# Fitting a minibinder to the strand edge of PaaI

Our surface today lies on hydroxyphenylacetyl-CoA thioesterase PaaI: an exposed β-strand edge, a helix beside it, and the surrounding loops. A 73-residue minibinder covers it with a strand, a helix and loops of its own.

The target: MFDDDRASRALGIELVETGSGFALARMRITDAMVNGHGIAHGGYIFLLADTTFACACNSHGPTTVAARADITFMRPVRVGDLLVARAEERTRFGRSGIYDVSVHRDDEPIAEFRGHSRTLNGSSENQSEGAKP

The starting binder: GPEEDPEEDFVPYRITIIAEPDKLSVTVEEGENRVVLTPPADPDDPYANWQKLKAILLENIGELEELFLGYNQ

Co-folded model of the target and the binder:
Amino acid sequence: MFDDDRASRALGIELVETGSGFALARMRITDAMVNGHGIAHGGYIFLLADTTFACACNSHGPTTVAARADITFMRPVRVGDLLVARAEERTRFGRSGIYDVSVHRDDEPIAEFRGHSRTLNGSSENQSEGAKP
Amino acid sequence: GPEEDPEEDFVPYRITIIAEPDKLSVTVEEGENRVVLTPPADPDDPYANWQKLKAILLENIGELEELFLGYNQ
């Protein structure tokens, strides 16, 4: 069960791609996300990065949760901007993983995020079904 | 930037979230300013604590930004 799905849908976060330790998502900044000068609140950008991170770390199959993250906001964004988040696995060790997420508007970096994941006990890295499509 | 963007007065800031089994924290930092929120951990479900911290961030994001970014005046 992905609690992020409801938050993602409410914010219009769209998962574009996901694969082994990788995810790409995007989100357009709306009027509801900005202050009176039209600059987006960082919490929405954090949610985009966190959702993208969650997709990347869960892309291996086993249920994996976040334990720590930090995000640095380097540039403001405005209504209508399309943000693209790219999550890439840096390493996995035991049940832990480290992932970086970069957030861009066009080719301009907006924010950088690092997440630390933990795979839950009893999870399997293999697909659970015995047949392939 | 190269087109005289007034938003170049933007000050970078950082959010750090930690969901340890016995301690939760959300830290927002901008320059010399910082706020740390430390809600109680759920000892029965340490990994669900991440979702709790995200909810707290969203509930408080406007107030946190008013304190640091000098905006929402």

Every binding verdict here comes from scoring the interface of a predicted structure, so neither structures nor outcomes are measured. Each mutant is made from, and compared with, the best design so far, which we call the incumbent.

## The N-terminal loop and the paired strand

We begin with E7->V. By the model's reckoning, it binds as well as the starting design, which stays. Binder E7, in the N-terminal loop, rests against target P76. Valine gives up that contact, apparently at little cost.

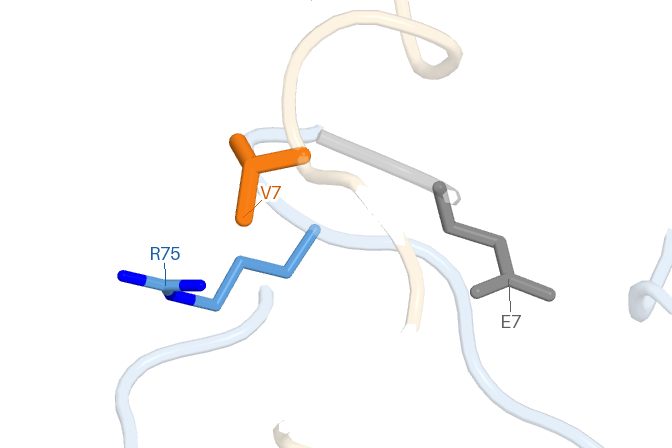
E7->V near target R75, overlaid with the old side chain in gray, the new in orange and the target in blue. Only one of the repeated predictions is pictured each time, with dashes for its possible hydrogen bonds; the discussion ignores those that don't recur across predictions.

The P12->Y mutant seems, in the prediction, to bind about as strongly as the incumbent. The loop proline only grazes target F73 and M74, while tyrosine leans on target T72. We keep proline.

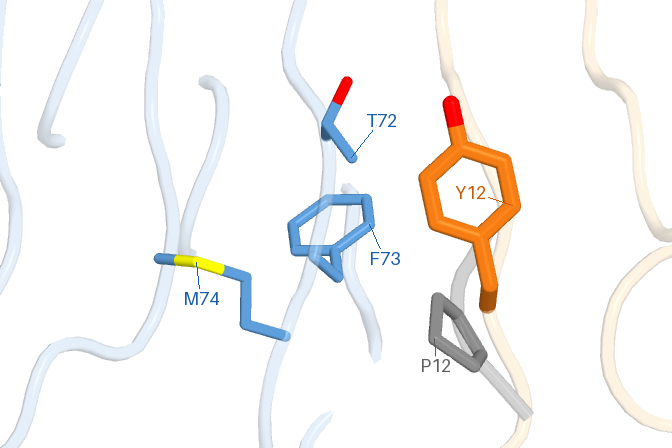
P12->Y beside target T72, F73 and M74.

Together, D5->I/P39->A are predicted to improve binding, and both carry forward. Binder D5 has no stable partner, whereas isoleucine lies against target H37 and I39 and hydrogen-bonds through its backbone to target R78. Position 39, on the binder's third strand, makes no lasting contact either way. Meanwhile, binder Y13 loses its hydrogen bond to the backbone of target G42. The new loop contacts are a tempting explanation, but two residues have changed.

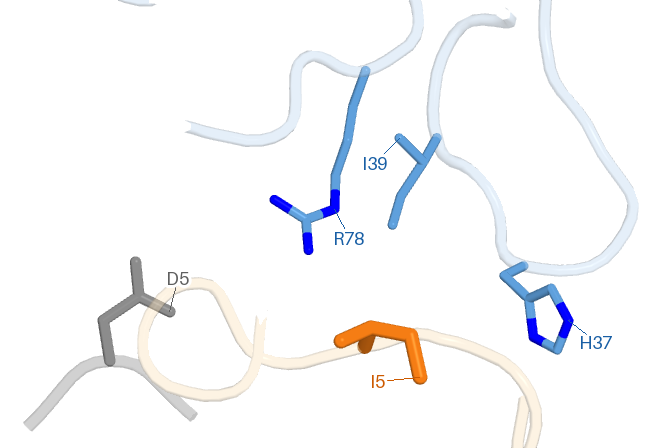
D5->I, overlaid, with target H37, I39 and R78.

The model rates I17->L a stronger binder, making it the incumbent. On the binder's first strand, both residues touch target F46 and pair backbones with target A69. Binder Y13 regains its bond to target G42. Perhaps leucine, branching farther from the backbone, lets the strand settle more comfortably.

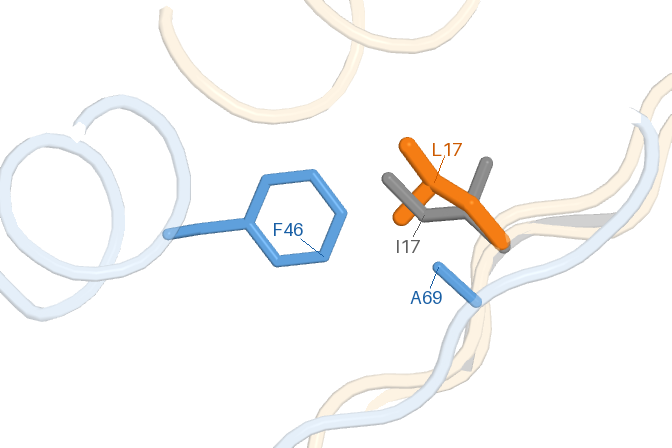
I17->L with target F46 and A69.

Reverting with I5->D appears to leave predicted binding about the same. Aspartate drops the contacts with target H37, I39 and R78, while binder E7 gains a salt bridge to that arginine. Isoleucine stays, though we should hesitate to credit it with the earlier gain.

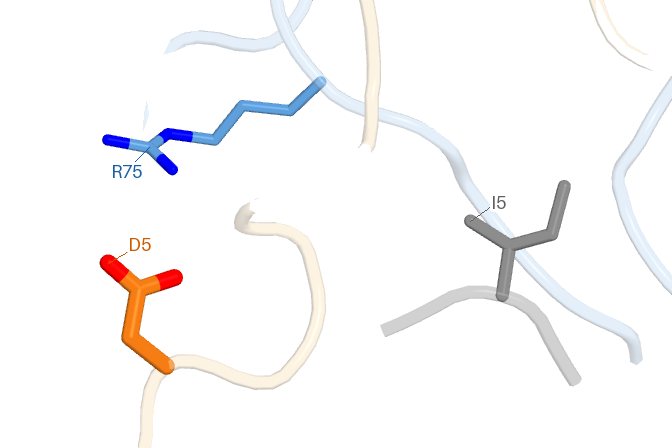
I5->D, overlaid, near target R75.

With Y13->N/R14->Y, computed binding is far worse, and we keep neither. On the binder's strand, asparagine still pairs with and touches target F73, but lacks tyrosine's hydrogen bond to target G42. Next door, binder position 14 trades a salt bridge with target D70 for contact with target T72. Losing the ring at 13 or the charge at 14 could matter, and we cannot separate them. The hydrogen bond alone is a doubtful explanation, since an earlier mutant improves while losing it.

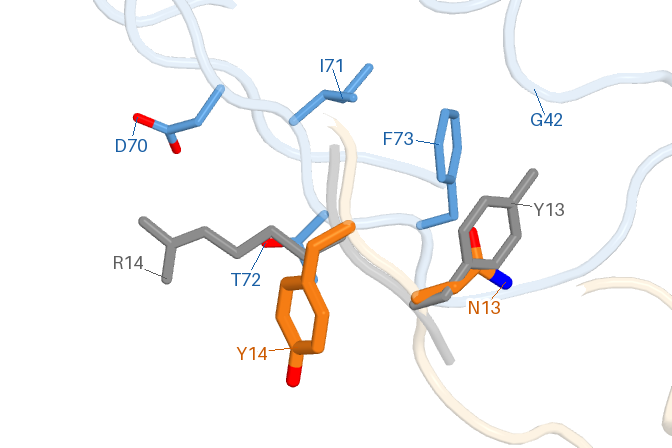
Y13->N/R14->Y among target G42, D70, I71, T72 and F73.

## Where the helices and strands meet

By the model's estimate, F68->V binds more strongly than the incumbent and replaces it. Neither residue at this binder helix position holds a target contact. Elsewhere, binder I15 now reaches target G42 and F46, and binder I61 meets target H41, although binder R14 packs less against target D70. The effect is presumably indirect, with the smaller side chain perhaps letting helix and strand seat differently.

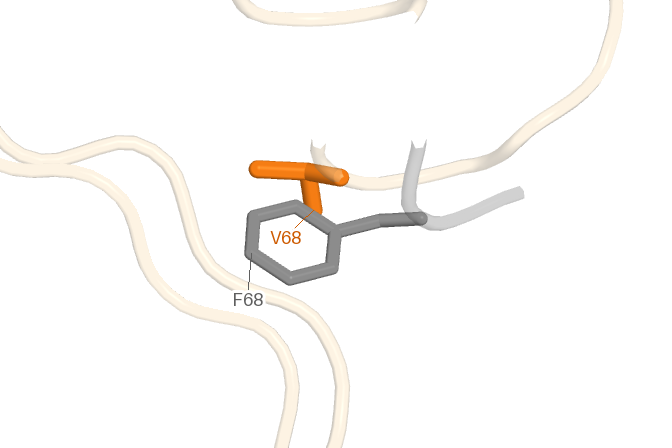
F68->V, with no target residue close enough to draw.

I18->V looks about level with the incumbent in predicted binding. Isoleucine on the binder's strand just brushes target A67 and R68, and valine sits against that arginine. Both are β-branched and suit a strand, which may explain the tie. Isoleucine remains.

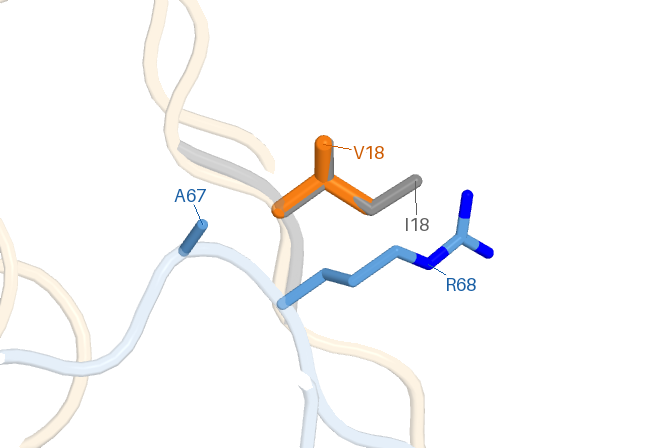
I18->V beside target A67 and R68.

L57->F is expected to make binding worse, so leucine stays. From the binder's helix, either side chain contacts target G43 and F46. With phenylalanine, however, binder I15 loses target G42 and F46, and binder Y13 loses its bond to that glycine. The larger ring plausibly crowds the neighbouring strand away.

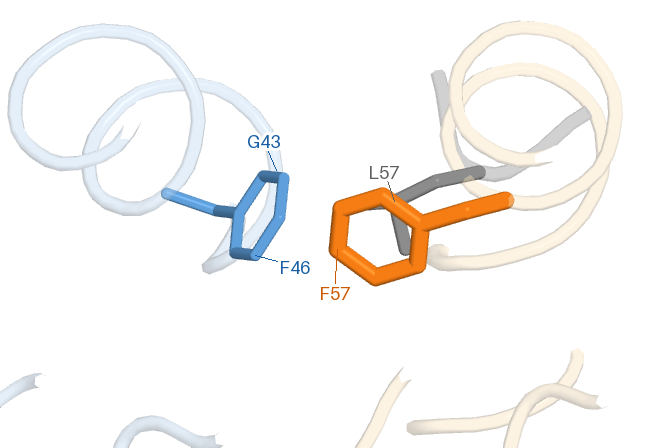
L57->F against target G43 and F46.

The model judges K54->R as good a binder as the incumbent. Lysine on the binder's helix touches target L47 and forms a salt bridge with target D50. Arginine does both, adding a bridge to target D5 and a hydrogen bond to target S8, but binder W50 loses contact with target F46. Gains and losses may cancel, and we retain lysine.

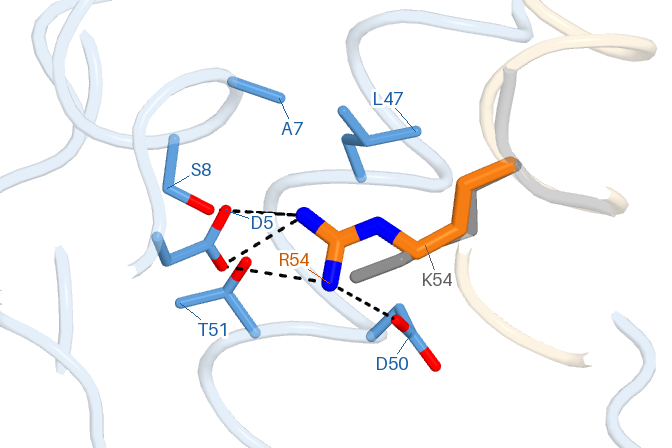
K54->R with target D5, S8, L47 and D50.

## The terminal loops

We return to I5->D, now with valine at binder position 68, and predicted binding again seems about unchanged. Aspartate exchanges the packing against target H37 and I39 for a salt bridge to target R78. Binder P6 moves against target I39 and R78, while binder E4 and E7 lose their salt bridges. This loop apparently has several comparable arrangements. The incumbent stands.

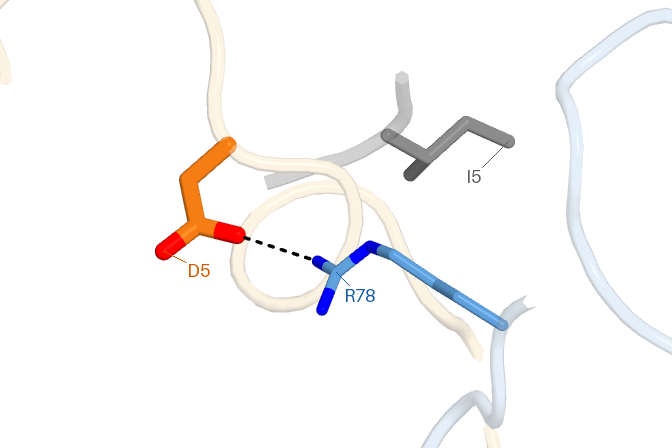
I5->D, overlaid, beside target R78.

P2->T/N72->L makes no real difference to computed binding, and neither is kept. Binder position 2 goes from skimming target G36 to skimming target H37. At the other end, binder N72 hardly reaches that histidine, and leucine settles on target N35, while binder Y71 stops packing against target H37.

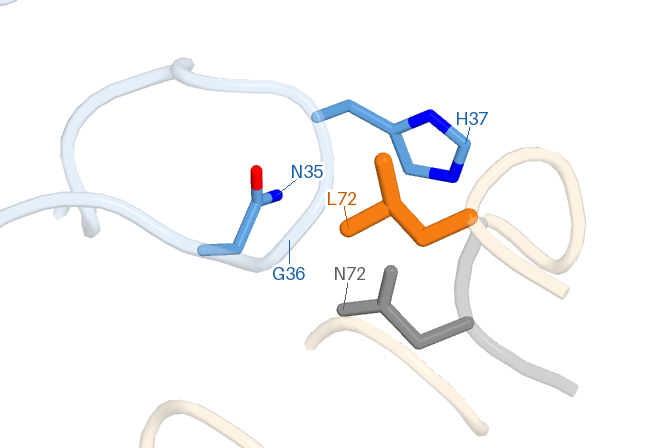
N72->L near target N35, G36 and H37.

As the model has it, N72->R also ties with the incumbent, which stays. Asparagine's faint touch on target H37 gives way to an arginine with no settled partner, and binder I5 slips off target I39. This end of the tail seems to contribute little.

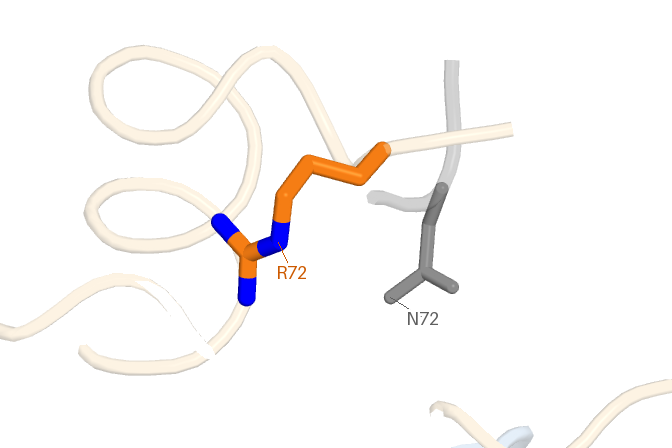
N72->R, overlaid, with no target residue within drawing range.

## The centre of the interface and its rim

The I15->N/K54->H mutant is predicted to bind far less strongly and is set aside. The model cannot place it reliably, so we can reason only from the old contacts. Binder I15 lies against target G42, F46 and F73 and pairs backbones with target I71, while binder K54 bridges to target D50. Asparagine would put a polar amide in a nonpolar patch, and histidine is shorter than lysine and mostly uncharged. Either or both could be responsible.

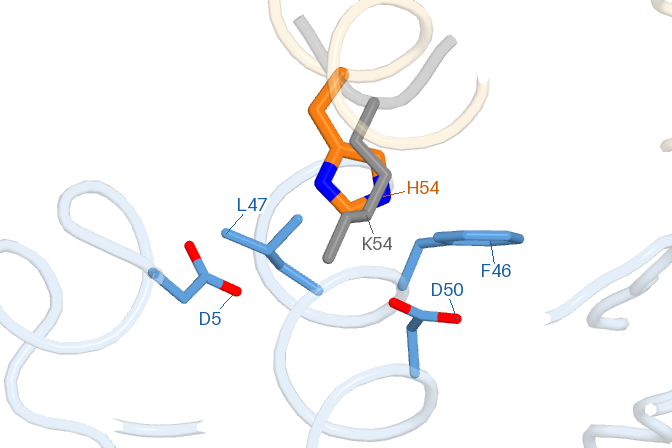
K54->H laid onto the incumbent's pose, with target D5, F46, L47 and D50.

Y71->L leaves expected binding much as it is. In the binder's tail, tyrosine rests on target H37 and makes a backbone hydrogen bond to it, whereas leucine merely grazes target N35. Those tyrosine contacts look dispensable, though the incumbent holds.

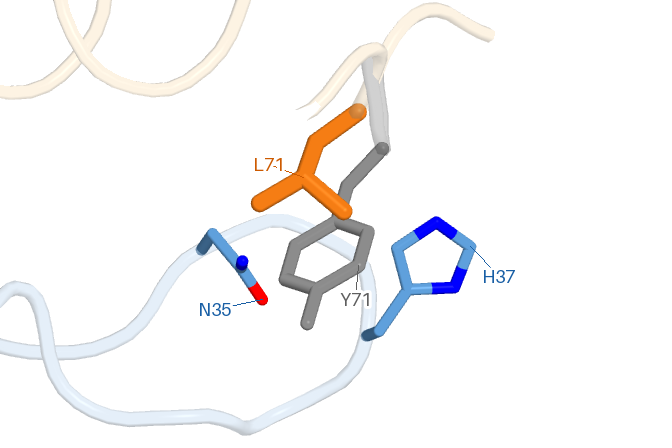
Y71->L beside target N35 and H37.

By the model's reckoning, Y47->K matches the incumbent, so tyrosine stays. Near the start of the binder's helix, both residues lean on target V65. Lysine's hydrocarbon stem can probably stand in for the ring here.

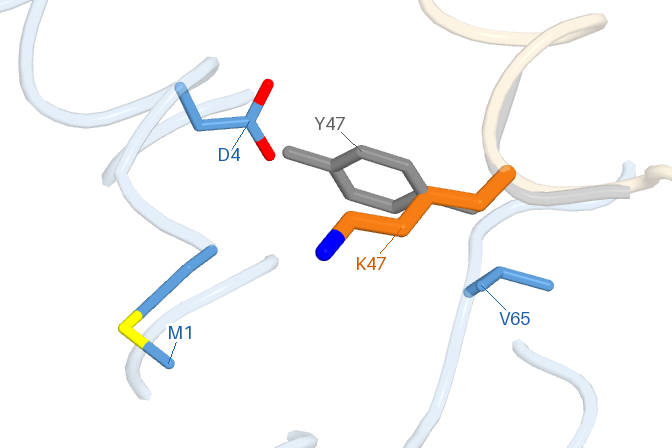
Y47->K with target M1, D4 and V65.

## The whole interface

The best design carries D5->I/I17->L/P39->A/F68->V and is predicted to bind far better than the start, with a confidently modelled interface.

Its sequence: GPEEIPEEDFVPYRITLIAEPDKLSVTVEEGENRVVLTAPADPDDPYANWQKLKAILLENIGELEELVLGYNQ

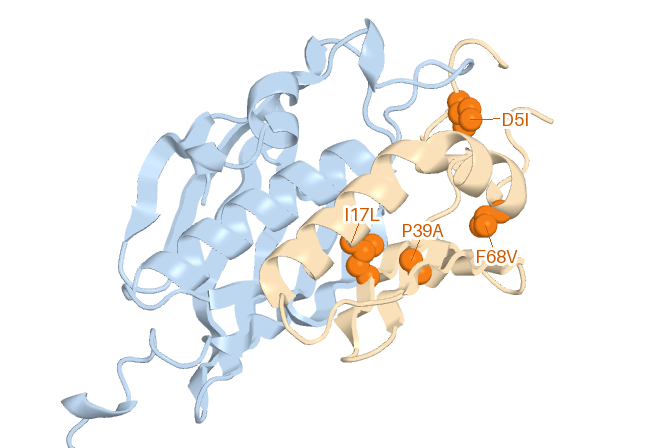
The final complex, with the target pale blue, the binder pale orange and the side chains that differ from the start as orange spheres.

So what does PaaI want? The predictions favor a binder strand whose positions 13, 15, 17 and 19 pair with the backbone of target F73, I71, A69 and A67. Around target F46 they favor aliphatic side chains: isoleucine at binder position 15 and leucine at 17 and 57. In the modelled complex, binder W50 and K54 engage target D50, with arginine equally acceptable at 54. Binder F10 covers target F73 through P76, and binder E65 hydrogen-bonds to target H41, although positions 10, 50 and 65 go untested.

The predictions argue against phenylalanine at binder position 57, and prefer valine to it at 68, even without direct contact. They also favor keeping binder Y13 with R14, and I15 with K54, though that evidence comes from paired mutations. Extra contacts in the terminal loops, on their own, promise little.